Scientist: The target is a virulence factor domain-containing protein from Actinomycetota, possibly a single domain of it: MASSLITIYWRDIPAQITAQSGRVREKALLDPRFQLAIDQAAMVAGLSSTDDYVRQWRRETQDCGTDLAAVVAEELKKIEASYPPERVKNLVRSGGVESSDDE

The starting design is a 92-residue minibinder: SLSPALLEFIRRLRSGEFSLAEFFELAKELREEIARAFAENGFEPLTEEEWEVVKNAEAGIQSDDLEDVQKIMKVYFKIKLNLLEILRRAEQ

Computed backbone of the complex, before any changes:
Amino acid sequence: MASSLITIYWRDIPAQITAQSGRVREKALLDPRFQLAIDQAAMVAGLSSTDDYVRQWRRETQDCGTDLAAVVAEELKKIEASYPPERVKNLVRSGGVESSDDE
Amino acid sequence: SLSPALLEFIRRLRSGEFSLAEFFELAKELREEIARAFAENGFEPLTEEEWEVVKNAEAGIQSDDLEDVQKIMKVYFKIKLNLLEILRRAEQ
């Protein structure tokens, strides 16, 4: 069976991950600091209307291994390592948009 | 006027010390207080459909369907923005 890793973002800030194969799903929400950052970034960006805010949510999908629990655990660890407090602060300051494609 | 329970809820929203599950559970419990605060401060009330989203949010919080996430987070953001503005006005 094909397995997929799904990541939900608000702009460039991740919020949750799911690994799935058929009807089987393994899910995780990220640390609450990510949702707080999303909310702060939306305010910095001037997205005070609910419609503008809602349009910034996006879904990414990629192929993944079949051990769904291991996939989610590893991706959660990777995201938490990849988004240290300083990177998250910069994302907030920029309204949730990475200021450089290489960052 | 803001009840003590609603005031504490809003202050926790401002600090970001809530899980999404906690947010929706408390919003459900405080429905009448939220509705009154919106009305007294001139905000559009939540529709019955939006309150159904609050009631059922636990089932959908971890949905991988973008439309589900968008629907839930729209209601989340509307409640949070309005309540924070209400608190900001009360602290003036």

How does it sit on the target?

Colleague: All structures and outcomes here are model predictions, not experimental measurements. The binder leans mainly on its helix 4. Its Leu66, Val69, Gln70 and Met73 gather around target Trp57, while its Lys74 pairs with target Asp51. Farther along, binder Phe77 rests against target Ala42 and Tyr53, and binder Tyr76 and Lys80 meet target Asp39. The preceding loop hydrogen-bonds to the target's strands.

Scientist: What does Gln70Leu do in the binder's helix 4?

Colleague: Computed binding goes down sharply. Gln70 hydrogen-bonds to the backbone of target Val54 and lies against that residue and Trp57. Leucine's side chain cannot make that bond, but the variant has no reliable placement on the target, so the cause is uncertain. The starting design remains the running best.

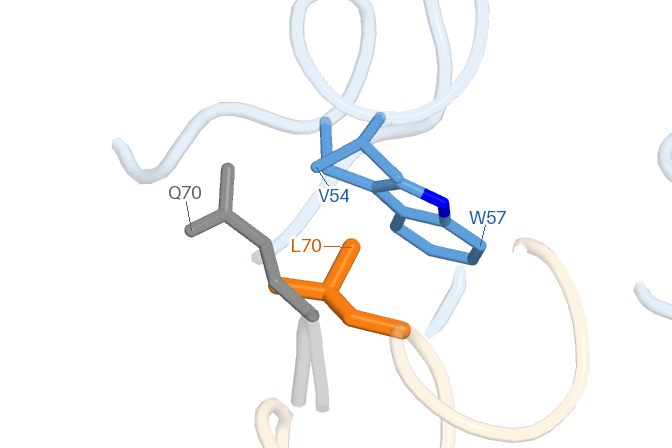
Gln70Leu is shown near target Val54 and Trp57, with the old side chain gray, the new one orange and target residues blue. Throughout, dashed lines are the polar contacts of just the one model drawn; the text counts only contacts that most of the models share.

Scientist: And Met73Gln, a turn along the helix?

Colleague: It is predicted to boost binding. Glutamine keeps methionine's contacts with target Tyr53 and Trp57 and adds hydrogen bonds to target Gln35 and Tyr53. The site seems to suit a long side chain with a polar tip. This variant becomes the running best.

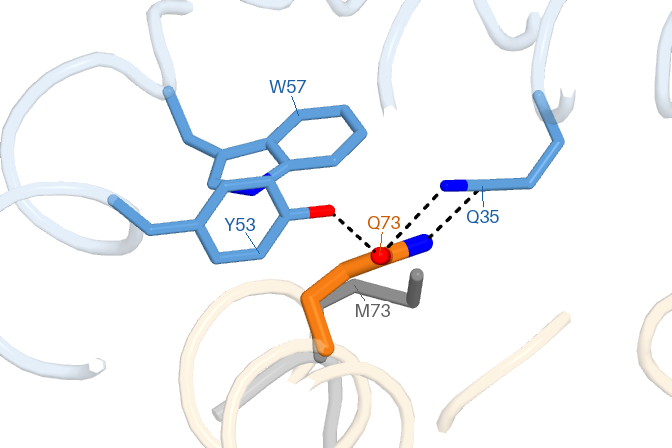
Met73Gln is shown with target Gln35, Tyr53 and Trp57.

Scientist: What about Gln73Lys at the same position?

Colleague: Predicted binding is essentially unchanged. Lysine gives up the hydrogen bond to target Tyr53, but still lies along Tyr53 and Trp57 and bonds to Gln35. That suggests reaching Gln35 matters more than bonding to the tyrosine. The binder keeps Gln73.

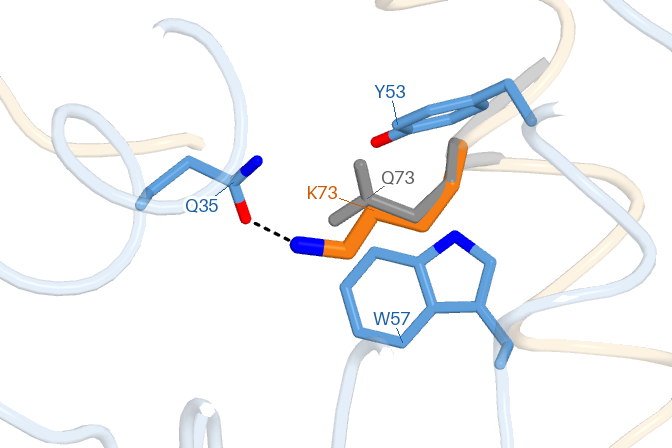
Gln73Lys appears beside target Gln35, Tyr53 and Trp57.

Scientist: How does Lys74Arg fare next door?

Colleague: The calculation has no clear preference. Arginine preserves the salt bridge to target Asp51 and the contact with Val54, and also touches Thr50. Elsewhere, binder Leu20 loses touch with target Gln35. Either long, positive side chain appears to serve, and Lys74 stays.

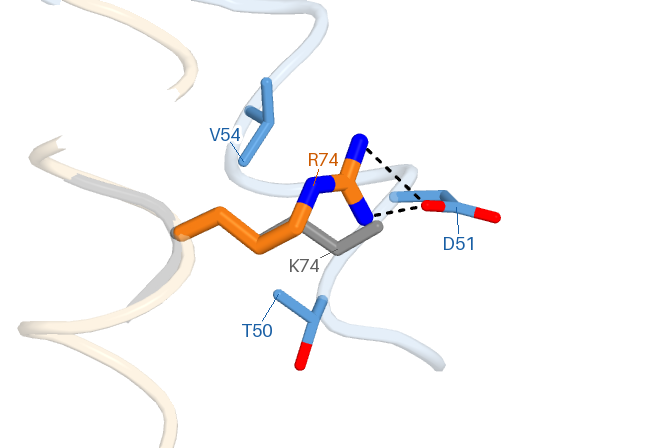
Lys74Arg is drawn with target Thr50, Asp51 and Val54.

Scientist: What happens with Leu66Ala, near the start of helix 4?

Colleague: Predicted binding is greatly reduced. Leu66 lies against Trp57 and Arg58 on a target strand, whereas the alanine variant has no dependable bound arrangement. A methyl group is probably too small to cover that surface, and the running best keeps leucine.

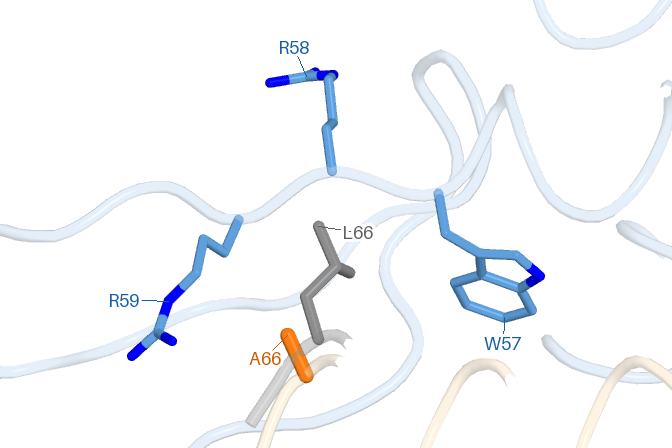
Leu66Ala is shown against target Trp57, Arg58 and Arg59.

Scientist: And the pair Ser19Lys+Lys80His?

Colleague: Computed binding stays about level. Binder position 19, in a loop, only grazes target Pro32 with either residue. His80 still touches target Asp39 but lacks lysine's salt bridge, and binder Leu84 gains contact with target Met43. The bridge may be dispensable, although the changes could offset each other. Neither is carried forward.

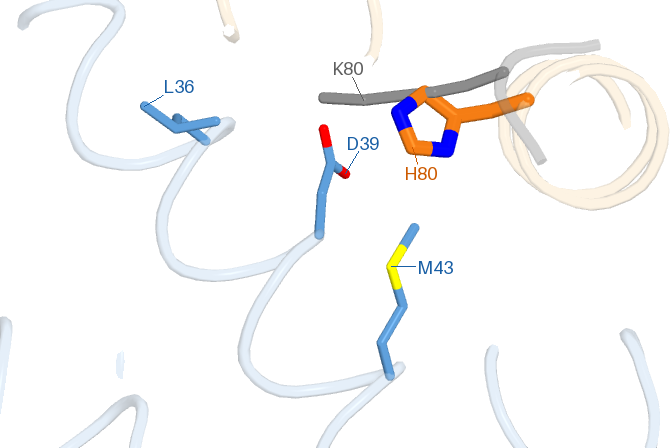
Lys80His appears with target Leu36, Asp39 and Met43.

Scientist: What comes of Arg14Pro+Leu66Glu?

Colleague: It is strongly disfavored by the calculation, and no trustworthy complex emerges. Binder Arg14 hardly reaches target Leu36, but proline could disrupt helix 1. Glutamate puts a charge where Leu66 covers target Trp57 and Arg58. Either substitution could be responsible, though the alanine variant makes losing leucine a plausible cause. Both are dropped.

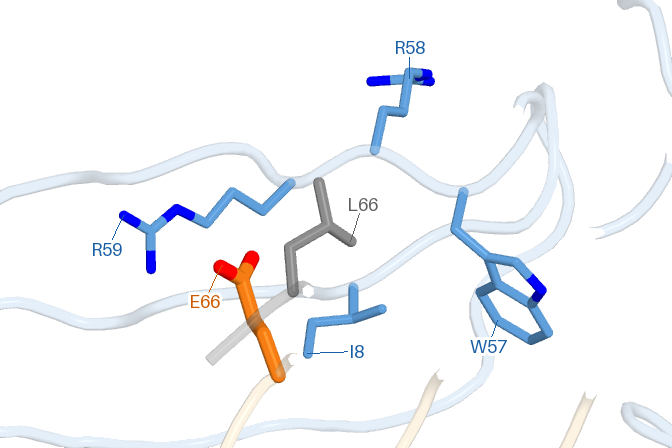
Leu66Glu is drawn among target Ile8, Trp57, Arg58 and Arg59.

Scientist: How about Lys74Asn+Phe77Val, both in helix 4?

Colleague: Together they are predicted to diminish binding severely, and the binder's placement becomes uncertain. Asparagine lacks the charge that pairs Lys74 with target Asp51, and valine is much smaller than the ring lying against target Ala42, Thr50 and Tyr53. Their effects cannot be separated here, and the running best stands.

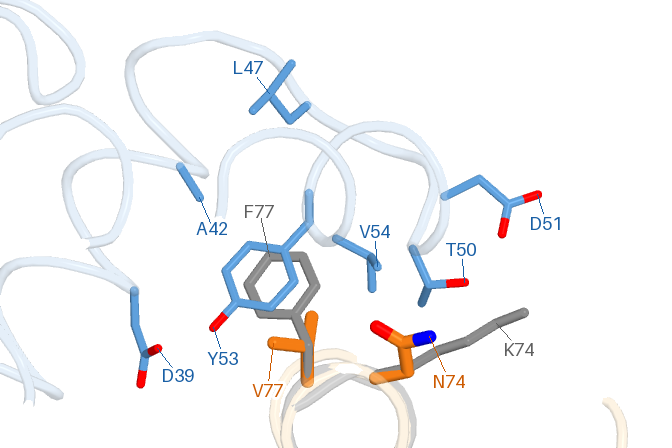
Lys74Asn+Phe77Val is laid onto the earlier design's pose, beside target Asp39, Ala42, Leu47, Thr50, Asp51, Tyr53 and Val54.

Scientist: What does Lys80Leu do?

Colleague: Computed binding goes up. Leucine stays against target Asp39 without the salt bridge, and binder Leu84 meets target Met43. That contact also appears in the histidine-containing variant, which brings no gain, so it is not a full explanation. Perhaps a nonpolar residue with a strong helical preference fits better against this target helix. Leu80 joins the running best.

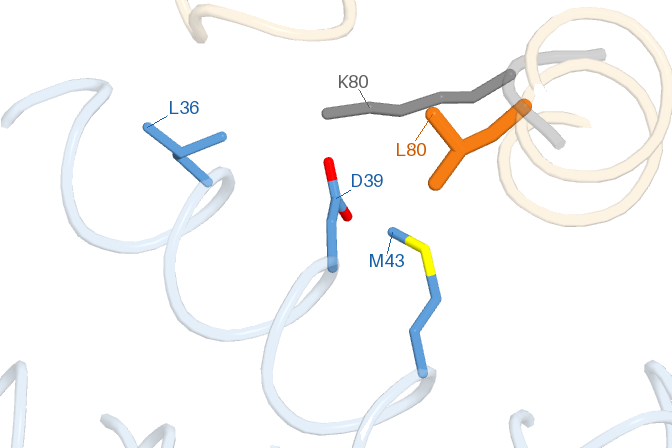
Lys80Leu is shown with target Leu36, Asp39 and Met43.

Scientist: And Lys74His on that background?

Colleague: Predicted binding is reduced. Histidine keeps the contact with target Val54 and hydrogen-bonds to Thr50, but the salt bridge to Asp51 disappears. Since arginine is tolerated and histidine is shorter and mostly neutral, a positive charge within reach of the aspartate seems useful. The binder retains Lys74.

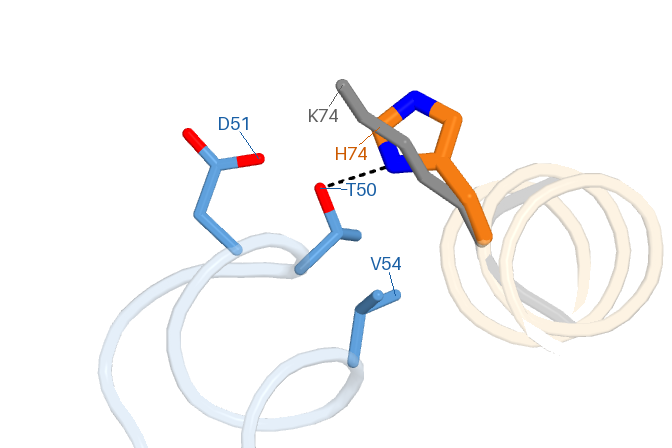
Lys74His appears near target Thr50, Asp51 and Val54.

Scientist: What about Gln62Val, in the loop before helix 4?

Colleague: It makes little difference to computed binding. The backbone hydrogen bond to target Lys27 persists, and valine nestles against target Gln16, Lys27 and Leu29. Binder Ile61 gains a backbone hydrogen bond to target Gln16, while binder Asp64 loses a salt bridge to target Arg59. Gains and losses may cancel, and Gln62 stays.

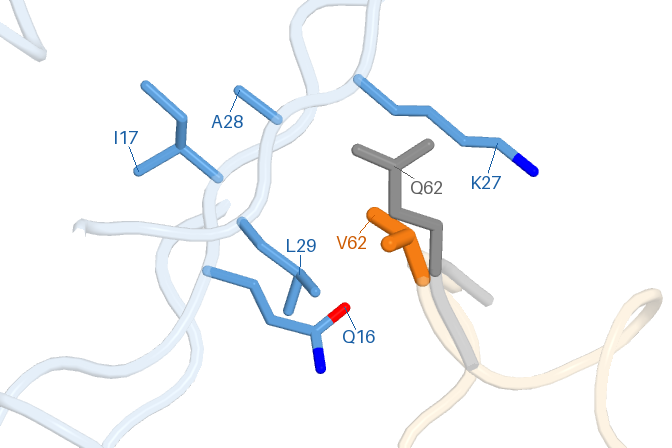
Gln62Val is drawn with target Gln16, Ile17, Lys27, Ala28 and Leu29.

Scientist: How does Phe77Leu compare?

Colleague: Computed binding drops steeply. Phenylalanine spans target Ala42, Thr50 and Tyr53, while leucine reaches only Tyr53. Being hydrophobic is apparently insufficient, and the site seems to need the breadth of a ring. The substitution is not kept.

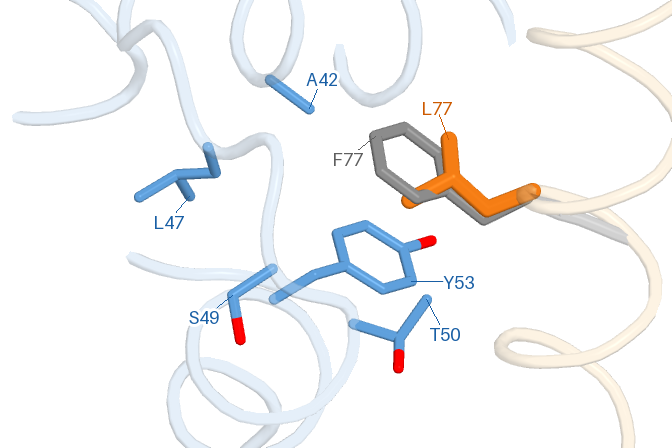
Phe77Leu is shown among target Ala42, Leu47, Ser49, Thr50 and Tyr53.

Scientist: And Phe18Ile+Phe77Tyr?

Colleague: The pair is favored by the calculation. Tyrosine keeps the ring's contacts with target Ala42, Thr50 and Tyr53, and also touches Leu47 in a target loop and hydrogen-bonds to its backbone. Binder loop position 18 merely brushes target Pro32 before and after. The added hydroxyl offers a plausible explanation, but no variant isolates it. Both substitutions enter the running best.

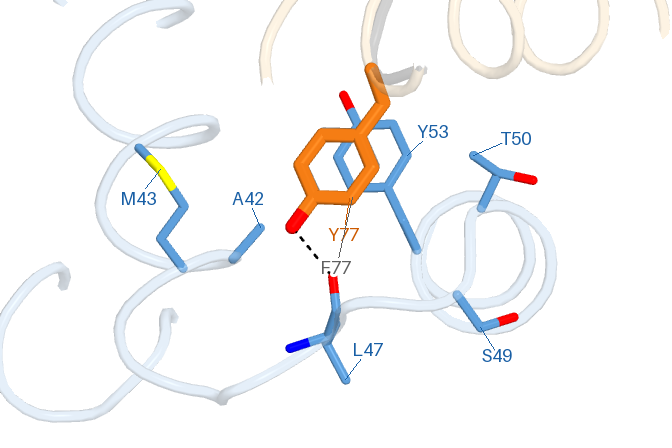
Phe77Tyr appears with target Ala42, Met43, Leu47, Ser49, Thr50 and Tyr53.

Scientist: Returning to position 70, what does Gln70Val do?

Colleague: Predicted binding is about the same. Valine touches target Val54 without glutamine's hydrogen bond, and binder Asp64 gains packing against target Arg25. The bond therefore looks dispensable here, so its loss alone is a poor explanation for Gln70Leu. Leucine's shape may fit badly, or the substitutions adopted since may make the interface more forgiving. Gln70 remains.

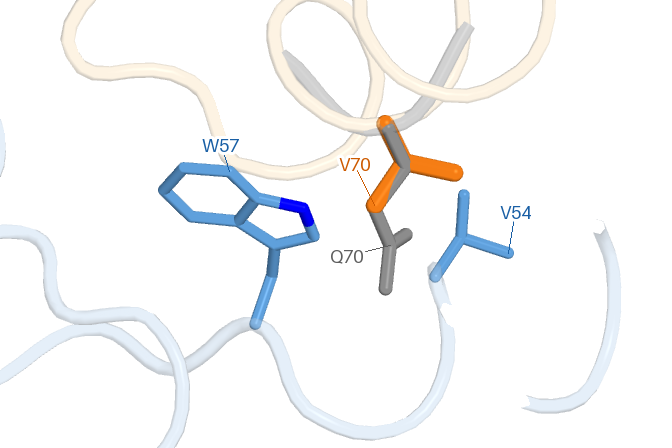
Gln70Val is drawn beside target Val54 and Trp57.

Scientist: What happens with Gln73Asn?

Colleague: It is predicted to diminish binding greatly. Asparagine touches target Tyr53 and Trp57 but lacks glutamine's hydrogen bonds to Gln35 and Tyr53. Binder Ile61 also loses its packing against target Leu29, as does binder Tyr76 against target Gln35. The same amide on a chain one carbon shorter probably cannot reach its partners, and Gln73 stays.

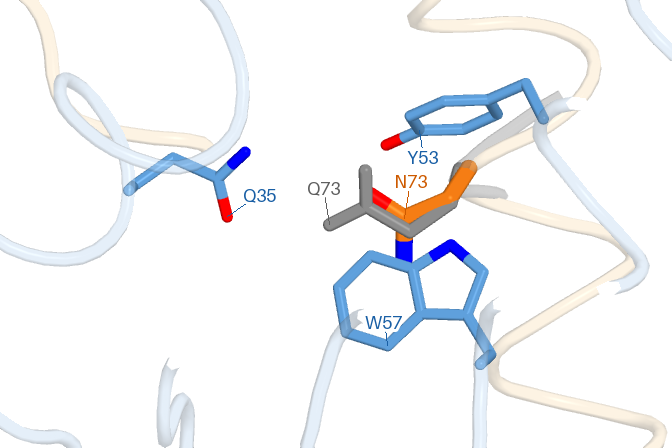
Gln73Asn is shown near target Gln35, Tyr53 and Trp57.

Scientist: And Gln73Val?

Colleague: The calculation heavily disfavors it. Valine also meets target Tyr53 and Trp57 without the hydrogen bonds, and packing is lost between binder Tyr77 and target Leu47 and between binder Leu81 and target Ser48. A short, nonpolar residue here may change how the rest of the helix sits. The running best is unchanged.

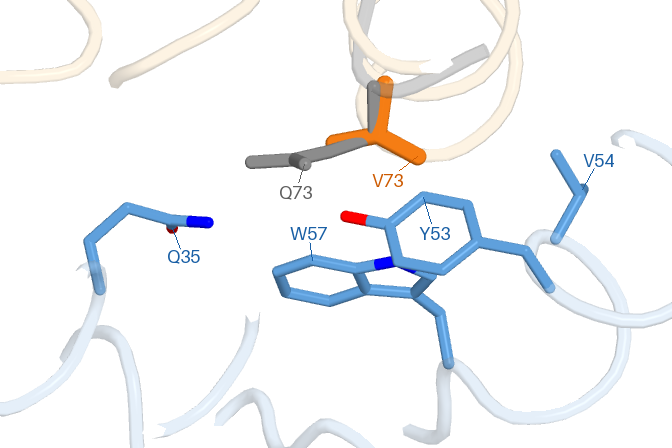
Gln73Val appears with target Gln35, Tyr53, Val54 and Trp57.

Scientist: How does Leu13Tyr+Leu80Arg fare?

Colleague: Computed binding goes down by a wide margin. In binder helix 1, Leu13 scarcely contacts target Leu36, whereas tyrosine hydrogen-bonds to target Asp39. Arg80 lies against that aspartate as leucine does, with no salt bridge. Meanwhile, binder Tyr77 loses its packing against target Leu47, and binder Leu81 parts from target Met43 and Ser48. The larger residues may crowd this end of the interface, but neither can be blamed alone, and neither is kept.

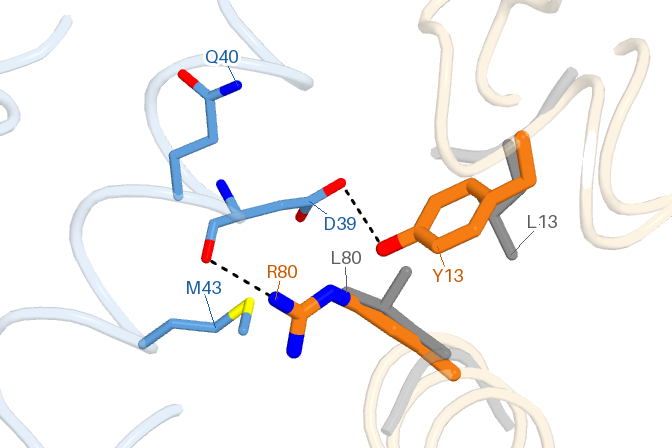
Leu13Tyr+Leu80Arg is drawn with target Asp39, Gln40 and Met43.

Scientist: Which design is best overall?

Colleague: The one carrying Phe18Ile+Met73Gln+Phe77Tyr+Lys80Leu, whose predicted binding is greatly improved over the start and whose interface is modelled with confidence. Its sequence is: SLSPALLEFIRRLRSGEISLAEFFELAKELREEIARAFAENGFEPLTEEEWEVVKNAEAGIQSDDLEDVQKIQKVYYKILLNLLEILRRAEQ

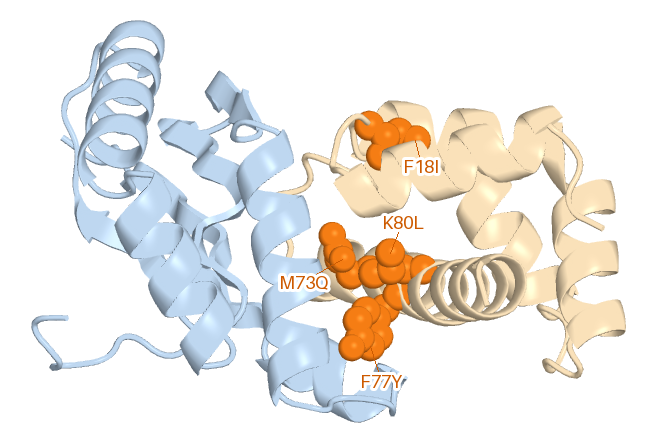
The whole complex shows the target in pale blue and the binder in pale orange, with the side chains of Phe18Ile+Met73Gln+Phe77Tyr+Lys80Leu as orange spheres.

Scientist: So what does this target want from a binder?

Colleague: The predictions favor a helix running from target Trp57 across Tyr53 to Met43, with the preceding loop bonded to the target's strands. On that binder helix, they favor leucine at 66 to cover target Trp57, and a long, polar-tipped residue at 73, glutamine or lysine, to reach target Gln35. Position 74 does best with lysine or arginine facing target Asp51. Position 77 calls for an aromatic ring, with tyrosine in the best design reaching the backbone of target Leu47. At 80, leucine is preferred to lysine, even beside target Asp39.

Valine is tolerated at binder positions 62 and 70. The calculation disfavors alanine at 66, short side chains at 73, histidine at 74, leucine at 77 and, at least in the starting design, leucine at 70. Glutamate at 66, asparagine at 74, valine at 77 and arginine at 80 also warrant caution, as do proline at 14 and tyrosine at 13, though each is disfavored only as part of a pair.